The target is a CcdB family protein from Sphingomonas sp., and the sequence used here may be a single domain of it.

Target sequence: MAQFDAVKLRSGEFVVVLQSDLVDYLPTRLVAPLVPIDEAPSKVDRLNPIVTIDGRQYLIAVHLAATVPARQIGPTEMMLRDYDFMIKAALDILISGF

The starting minibinder has 64 residues: SEERERLILLKYARATVAHLYKKNGGRLPSFEEFREVFKNFAPDISEEDARYYYEEAIEWLRSQ

Structure prediction before any mutation:
């Protein structure tokens, strides 16, 4: 499991890992939900970037970020490393503001 | 507000051109390269509005 991997939690929820690999020894992981675009509100929030995973579009719901126990992280479904600047930009808006 | 949305999109536009500039080995991205990536932040944006953000972000990048 690496930063920006899309994984399923043992609970079945689909998430992207935000936790830096530098601190992967911690017993928790910061994650954000991946919400299918067809299950999201009709208007996409500017805070929620869109990614494509296996031909399906998802919102990265950074405003719903949460911590989970590291043992809840399942196998990597896809690596979203190529979207790292996008995810970081959204987090920067959320955390640093303007 | 309309001003808040503009500031968010401007930040995303700056992040997009900076990312592509680095990925391109120091070549400024074209509008088409920018637009393809920027749609992930603003999927419903018009070409006219996207060009505004592109030009603002390129100007910012050159001043860095």
């Amino acid at each position: 499991m690496a930063q920006f991997d899309a994984v399923k939690l043992r609970s079945g929820e689909f998430v992207v890992v935000l936790q830096s690999d530098l601190v992967d020894y911690l017993p928790t992981r910061l994650v954000a939900p991946l919400v299918p675009i067809d299950e999201a509100p009709s208007k996409v929030d500017r805070l929620n970037p869109i990614v494509t995973i296996d031909g399906r579009q998802y919102l990265i719901a950074v405003h719903l970020a949460a911590t989970v126990p590291a043992r809840q992280i399942g196998p990597t479904e896809m690596m979203l490393r190529d979207y790292d600047f996008m995810i970081k930009a959204a987090l920067d808006i959320l955390i640093s503001g303007f | 507000s309309e001003e808040r949305e503009r500031l968010i999109l401007l930040k995303y536009a700056r992040a997009t051109v900076a990312h592509l500039y680095k990925k391109n080995g120091g070549r400024l991205p074209s509008f088409e390269e920018f637009r393809e990536v920027f749609k992930n932040f603003a999927p419903d944006i018009s070409e006219e509005d996207a060009r505004y953000y592109y030009e603002e972000a390129i100007e910012w990048l050159r001043s860095q």

The target's site combines a helix bearing Phe85, Met86, Ala89, Asp92 and Ile93, a loop and strand running from Arg46 to Ile50, and the chain end at Gly97 and Phe98. All structures, gains, losses and ties described here are computed rather than measured. Every swap is in the binder, and the starting design is the first current lead.

## Design 1: K11N, V37M

The call for K11N with V37M is that predicted binding is down. In the binder, Lys11 on helix 1 forms a salt bridge to target Asp92 and lies against Ile93 and Phe98, while Val37 on helix 2 touches target Phe85. The variant has no reliable pose. Short, neutral asparagine cannot keep the salt bridge, a plausible cost, though Met37 may contribute.

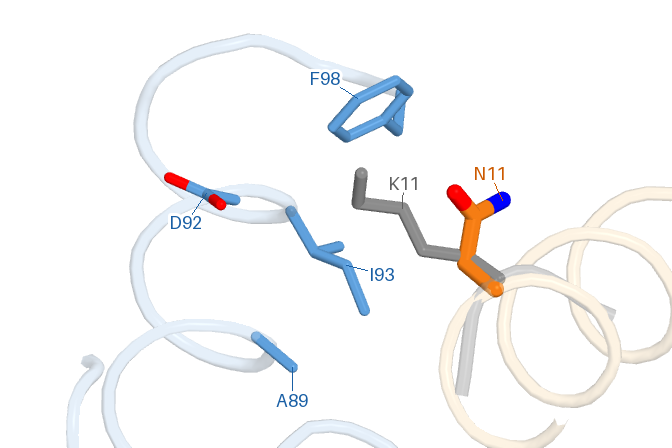
K11N near target Ala89, Asp92, Ile93 and Phe98, with the old side chain gray, the new one orange and target residues blue. The close-ups each come from a single predicted structure, whose polar contacts are dashed; the text follows the consensus of the predictions, so the two can differ.

## Design 2: L9F, N40Q

In silico, the L9F, N40Q variant's affinity declines relative to the current lead. Binder Leu9 on helix 1 only grazes target Arg46. Binder Asn40 on helix 2 touches target Met86 and shares a backbone-to-backbone hydrogen bond with Ile50. Both replacements are larger and might disturb the fit, but the variant's placement is too uncertain to tell.

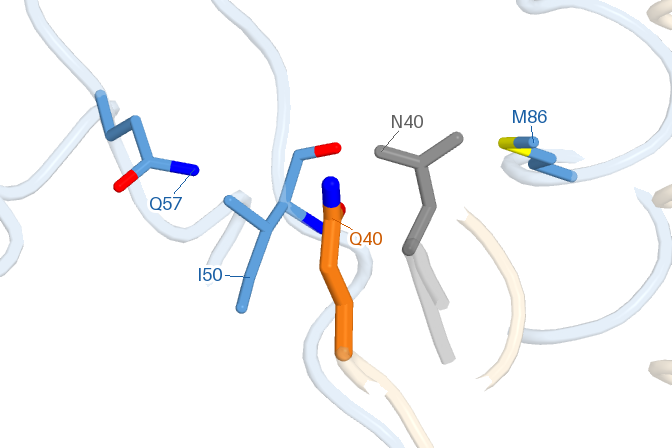
N40Q with target Ile50, Gln57 and Met86.

## Design 3: E5D, I8M

Built from the current lead, the E5D, I8M variant is predicted to be the weaker binder. On binder helix 1, Glu5 pairs with target Arg46, and Ile8 rests against target Ile93 and Phe98. Aspartate shortens the acid's reach, and methionine replaces a branched hydrophobic group with a flexible one. No dependable pose emerges, and either swap could be responsible.

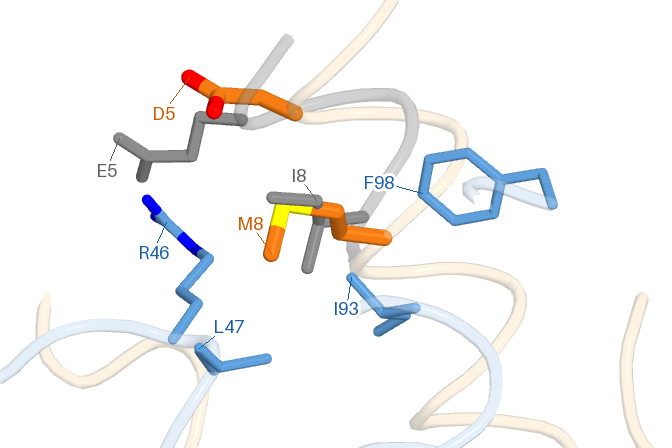
I8M and E5D with target Arg46, Leu47, Ile93 and Phe98.

## Design 4: A18S

Variant A18S is predicted to enhance affinity and becomes the current lead. Neither alanine nor serine at this helix 1 position holds a steady target contact here. Elsewhere, binder Ile8 and Leu9 settle against target Arg46, and binder Asn40 gains a hydrogen bond to the target's Ile50 backbone. The benefit looks indirect, and the contacts do not explain how the added hydroxyl produces it.

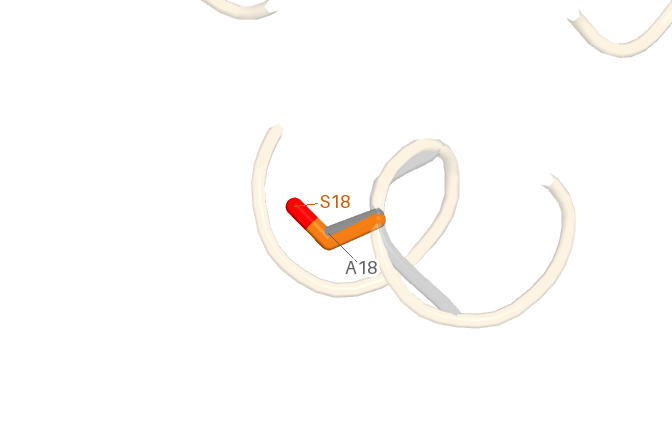
A18S, with no target residue close enough to be drawn.

## Design 5: P43H, D44E

With P43H and D44E in place, modelled binding stays about level, and neither swap is kept. In this binder loop, His43 retains proline's contact with target Ile50 and adds a backbone hydrogen bond to target Arg46. Binder Glu44 loses the salt bridge that Asp44 makes with the same arginine. The gain and loss may cancel.

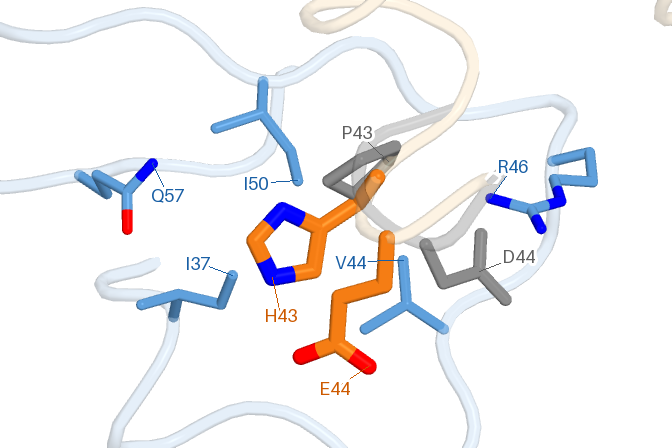
P43H and D44E with target Ile37, Val44, Arg46, Ile50 and Gln57.

## Design 6: E5W, Y12M

For E5W with Y12M, predicted binding is down, so the current lead stands. Binder Trp5 touches target Asp45 but gives up glutamate's salt bridge to Arg46. Binder Met12 still covers target Ala89, Ala90 and Ile93, yet lacks tyrosine's hydrogen bonds to the Arg46 and Leu47 backbone. Binder Ile8 and Phe41 also lose touch with target Arg46 and Phe85, respectively. Hydrophobic contact seems a poor substitute for the polar links to this target loop.

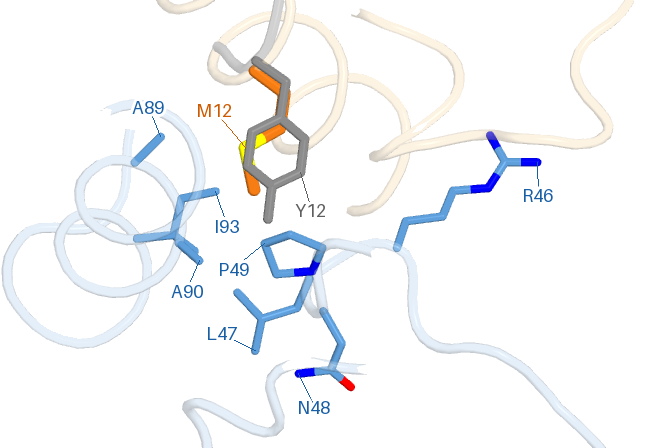
Y12M with target residues including Arg46, Leu47, Ala89, Ala90 and Ile93.

## Design 7: H19V, F41Q

In silico, the H19V, F41Q variant's affinity improves over the current lead, and both swaps carry forward alongside A18S. Binder His19 on helix 1 touches target Phe85, whereas Val19 meets Asp82 and Tyr83. Binder Phe41 on helix 2 covers target Pro49, Phe85 and Met86, whereas the polar Gln41 lies against Arg46.

The pose shifts. Binder Lys11 gains a hydrogen bond to the target's Phe98 backbone, binder Tyr12 reaches target Met86, and binder Ala15 meets target Phe85. Some packing against target Arg46 and Asp92 is lost. Removing two rings may let helix 1 seat more favorably, but neither swap can be credited alone.

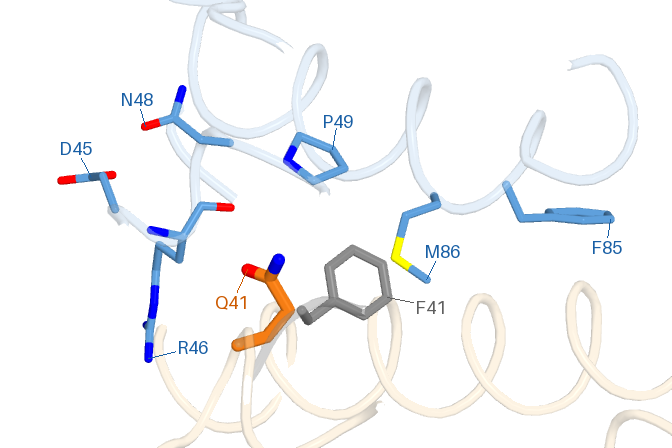
F41Q with target Asp45, Arg46, Asn48, Pro49, Phe85 and Met86.

## Design 8: Y12K

Made from the current lead, Y12K is predicted to be a far weaker binder. Binder Tyr12 hydrogen-bonds to the target's Arg46 backbone while nestling against Met86, Ala89 and Ile93. The variant cannot be placed with confidence. Lysine probably fares badly because it removes the ring and hydroxyl and brings a charge into a largely hydrophobic patch.

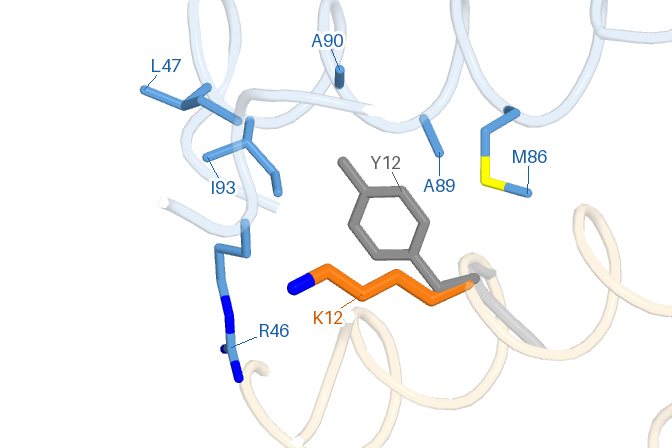
Y12K laid onto the earlier design's pose, with target Arg46, Leu47, Met86, Ala89, Ala90 and Ile93.

## Design 9: E5D, L9N

The E5D, L9N variant is computed to enhance affinity and becomes the current lead. Binder Asp5 keeps glutamate's salt bridge to target Arg46, and binder Asn9, like leucine, only brushes that arginine. These unchanged contacts do not explain the gain. E5D also appears in the unfavorable design 3, so its companion swap or the surrounding sequence seems to matter.

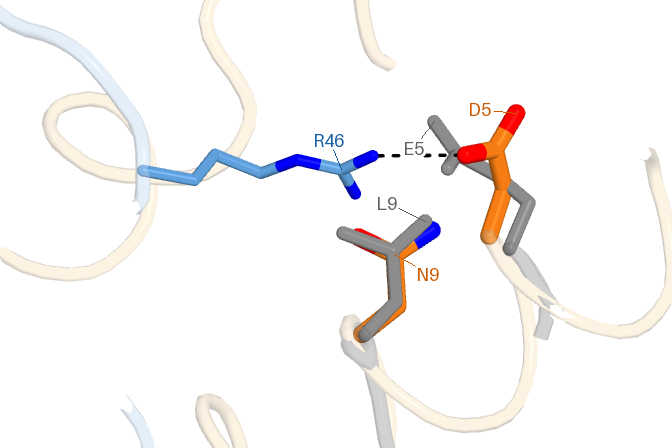
E5D and L9N with target Arg46.

## Design 10: D5E, A15M

With D5E and A15M in place, predicted binding falls sharply. In the current lead, binder Asp5 pairs with target Arg46, and binder Ala15 sits against target Phe85 and Met86. The variant has no trustworthy pose. Glutamate makes the same salt bridge in earlier designs, so suspicion falls on methionine crowding a space suited to a methyl group.

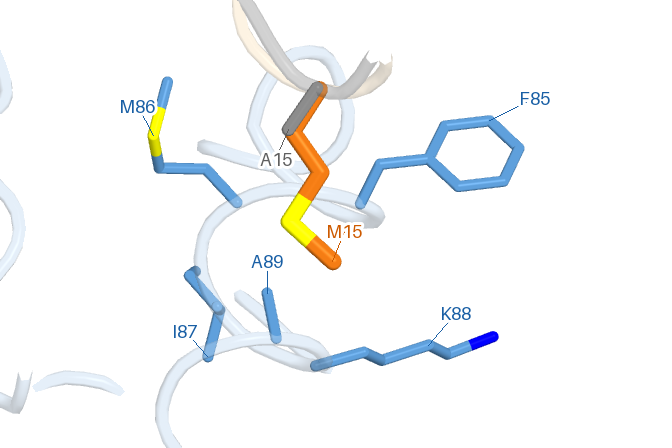
A15M laid onto the earlier design's pose, with target Phe85, Met86, Ile87, Lys88 and Ala89.

## Design 11: K11R, K22E

The call for K11R with K22E is that computed binding is far down. Binder Arg11 keeps the salt bridge to target Asp92 but lacks lysine's hydrogen bond to the Phe98 backbone. Further along helix 1, binder Lys22 touches target Asp82 and pairs with Asp84, while Glu22 holds no steady contact, plausibly because like charges repel.

The pose also moves. Binder Arg4 loses its hydrogen bond to the target's Gly97 backbone, and binder Tyr12 switches its bond from the backbone of target Arg46 to that of Leu47. Either swap could drive the decline.

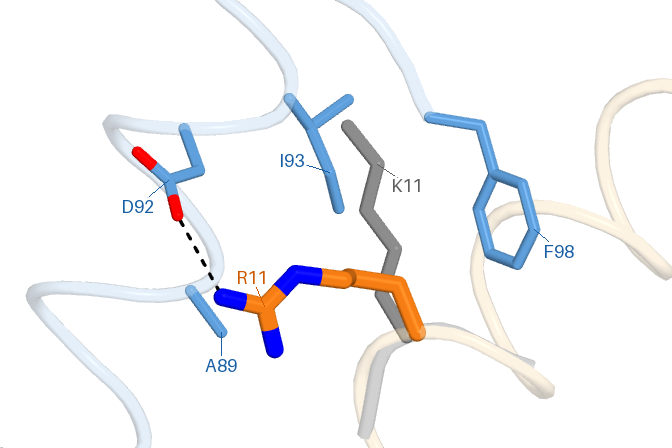
K11R, with the old binder laid onto the new pose, near target Ala89, Asp92, Ile93 and Phe98.

## Design 12: A13S, R35F

In silico, the A13S, R35F variant's affinity is about on par with the current lead, which stays. Binder positions 13 on helix 1 and 35 on helix 2 have no lasting target contact before or after. Binder Gln41 gains a hydrogen bond to the target's Arg46 backbone, without evident benefit.

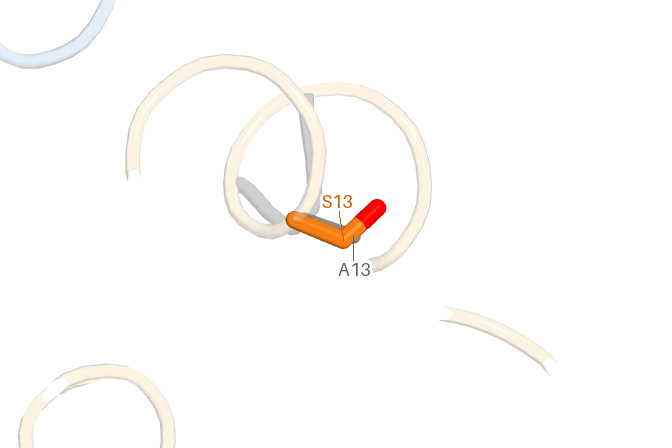
A13S, with no target residue near enough to be drawn.

## Design 13: R35F, E56K

Built from the current lead, the R35F, E56K variant is predicted to bind about equally well and is not kept. Neither binder position 35 nor position 56 on helix 3 engages the target steadily with either side chain. That probably explains why even a charge reversal matters little.

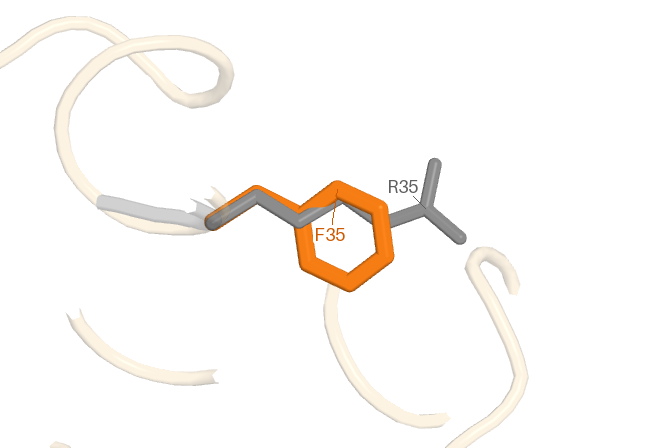
R35F, with no target residue within drawing distance.

## Design 14: A15P

Variant A15P is predicted to lower affinity greatly. Binder Pro15 touches target Phe85 and Met86 just as alanine does. However, binder Arg4 and Lys11 lose their hydrogen bonds to the target's chain end, and binder Ile8 leaves target Ile93. New packing against target Arg46, Ala89 and Asp92 does not compensate. Proline lacks the backbone NH that a helix needs, so it probably distorts helix 1.

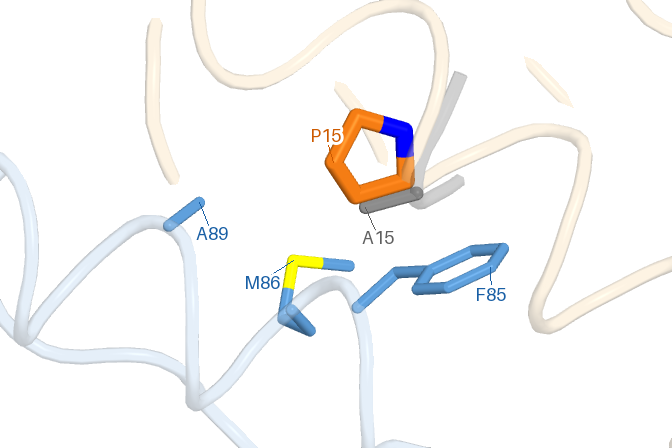
A15P with target Phe85, Met86 and Ala89.

## Design 15: R4L, K22L

With R4L and K22L in place, modelled binding falls steeply. Binder Arg4 hydrogen-bonds to the target's Gly97 backbone, and binder Lys22 engages target Asp82 and Asp84. Leucine side chains can supply neither the hydrogen bond nor the salt bridge, and no reliable pose emerges. The pair likely removes a polar anchor from each end of helix 1.

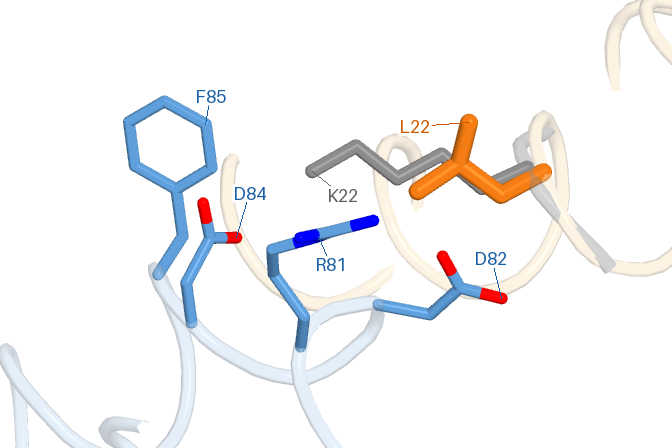
K22L laid onto the earlier design's pose, with target Arg81, Asp82, Asp84 and Phe85.

## Design 16: D5E, A15L

For D5E with A15L, predicted binding is down by a wide margin. The swaps alter binder Asp5, the partner of target Arg46, and binder Ala15, which faces target Phe85 and Met86. The variant's placement is uncertain. Crowding at position 15 is again plausible, though D5E still confounds the comparison.

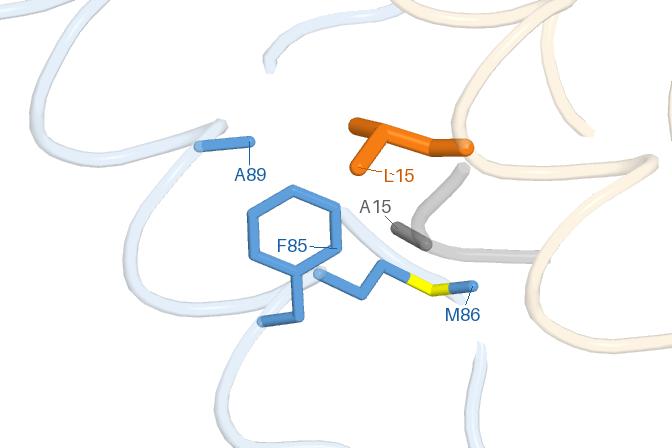
A15L with target Phe85, Met86 and Ala89.

## Design 17: N40D, Q41H

In silico, the N40D, Q41H variant's affinity declines relative to the current lead. Binder Asp40 keeps asparagine's contact with target Ile50. Binder His41 rests against target Arg46, where Gln41 by now only skims the stretch from Asp45 to Ile50. The contacts do not explain the decline, though a new charge beside hydrophobic Ile50 may be costly.

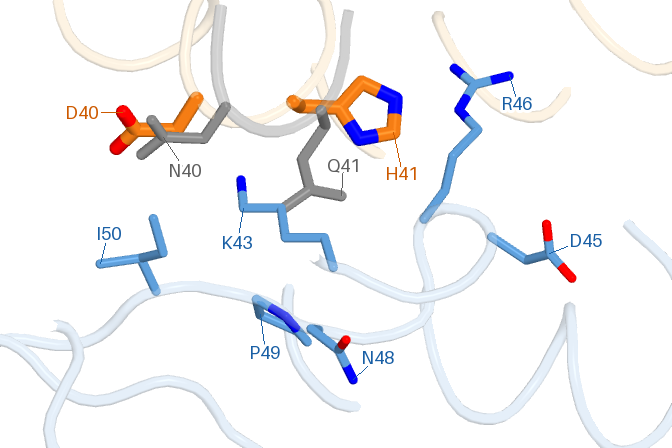
Q41H and N40D with target Lys43, Asp45, Arg46, Asn48, Pro49 and Ile50.

## Design 18: A15V

Made from the current lead, A15V is predicted to be a much weaker binder. Binder Ala15 fits against target Phe85 and Met86, while the valine variant finds no dependable pose. This single swap shows the cost of just two added methyl groups. Crowding is the likely cause, perhaps compounded by valine's lower preference for helices.

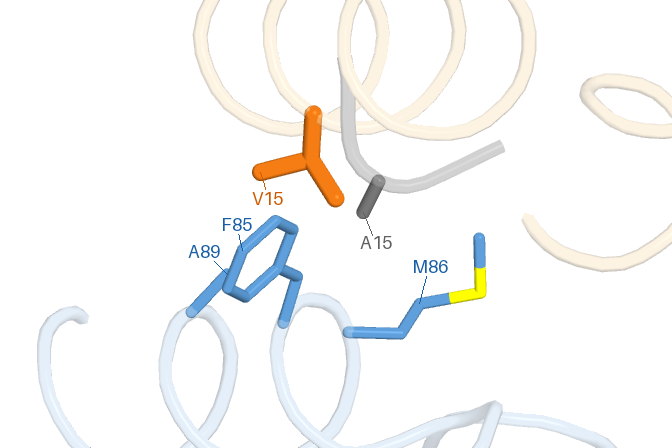
A15V with target Phe85, Met86 and Ala89.

## The resulting binder

Design 9 is the best overall, carrying E5D, L9N, A18S, H19V and F41Q. It is predicted to bind far better than the start, and its interface is modelled with confidence.

Final sequence: SEERDRLINLKYARATVSVLYKKNGGRLPSFEEFREVFKNQAPDISEEDARYYYEEAIEWLRSQ

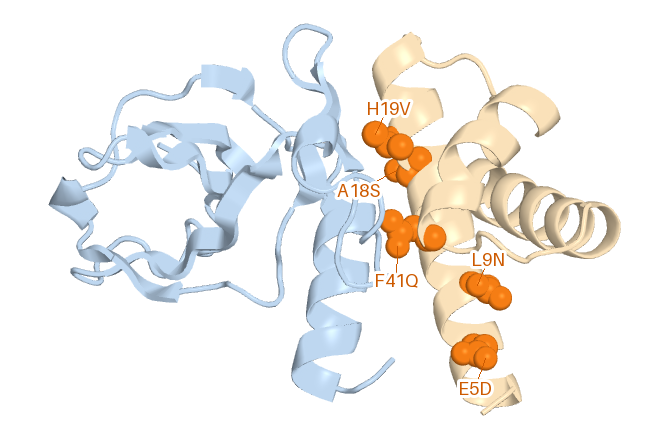
The whole final complex, with the target pale blue, the binder pale orange and side chains that differ from the start as orange spheres.

## What the target wants

The predictions favor an interface carried by binder helix 1. Its hydrophobic Leu7 and Ile8 cover target Phe98, with Ile8 also reaching target Ile93. Binder Tyr12 offers a ring to the target helix and a hydrogen bond to the Arg46 backbone. Binder position 15 favors small, helix-friendly alanine against target Phe85 and Met86. Binder Ser18 is a gain on its own and, like Trp60, touches target Phe85 in the final model.

Around this center, the predictions favor polar anchors: binder Arg4 to the target's Gly97 backbone, an acid at binder position 5 to target Arg46, binder Lys11 to target Asp92 and Phe98, and binder Lys22 to target Asp84. Support for these comes from paired swaps, as does that for binder Asn9, Val19, Asn40 and Gln41. Binder positions 13, 35 and 56 tolerate the changes tried.

The predictions argue most directly against proline or added bulk at binder position 15 and lysine at position 12. They also disfavor trading the polar anchors for hydrophobic side chains or placing an acid opposite target Asp82 and Asp84.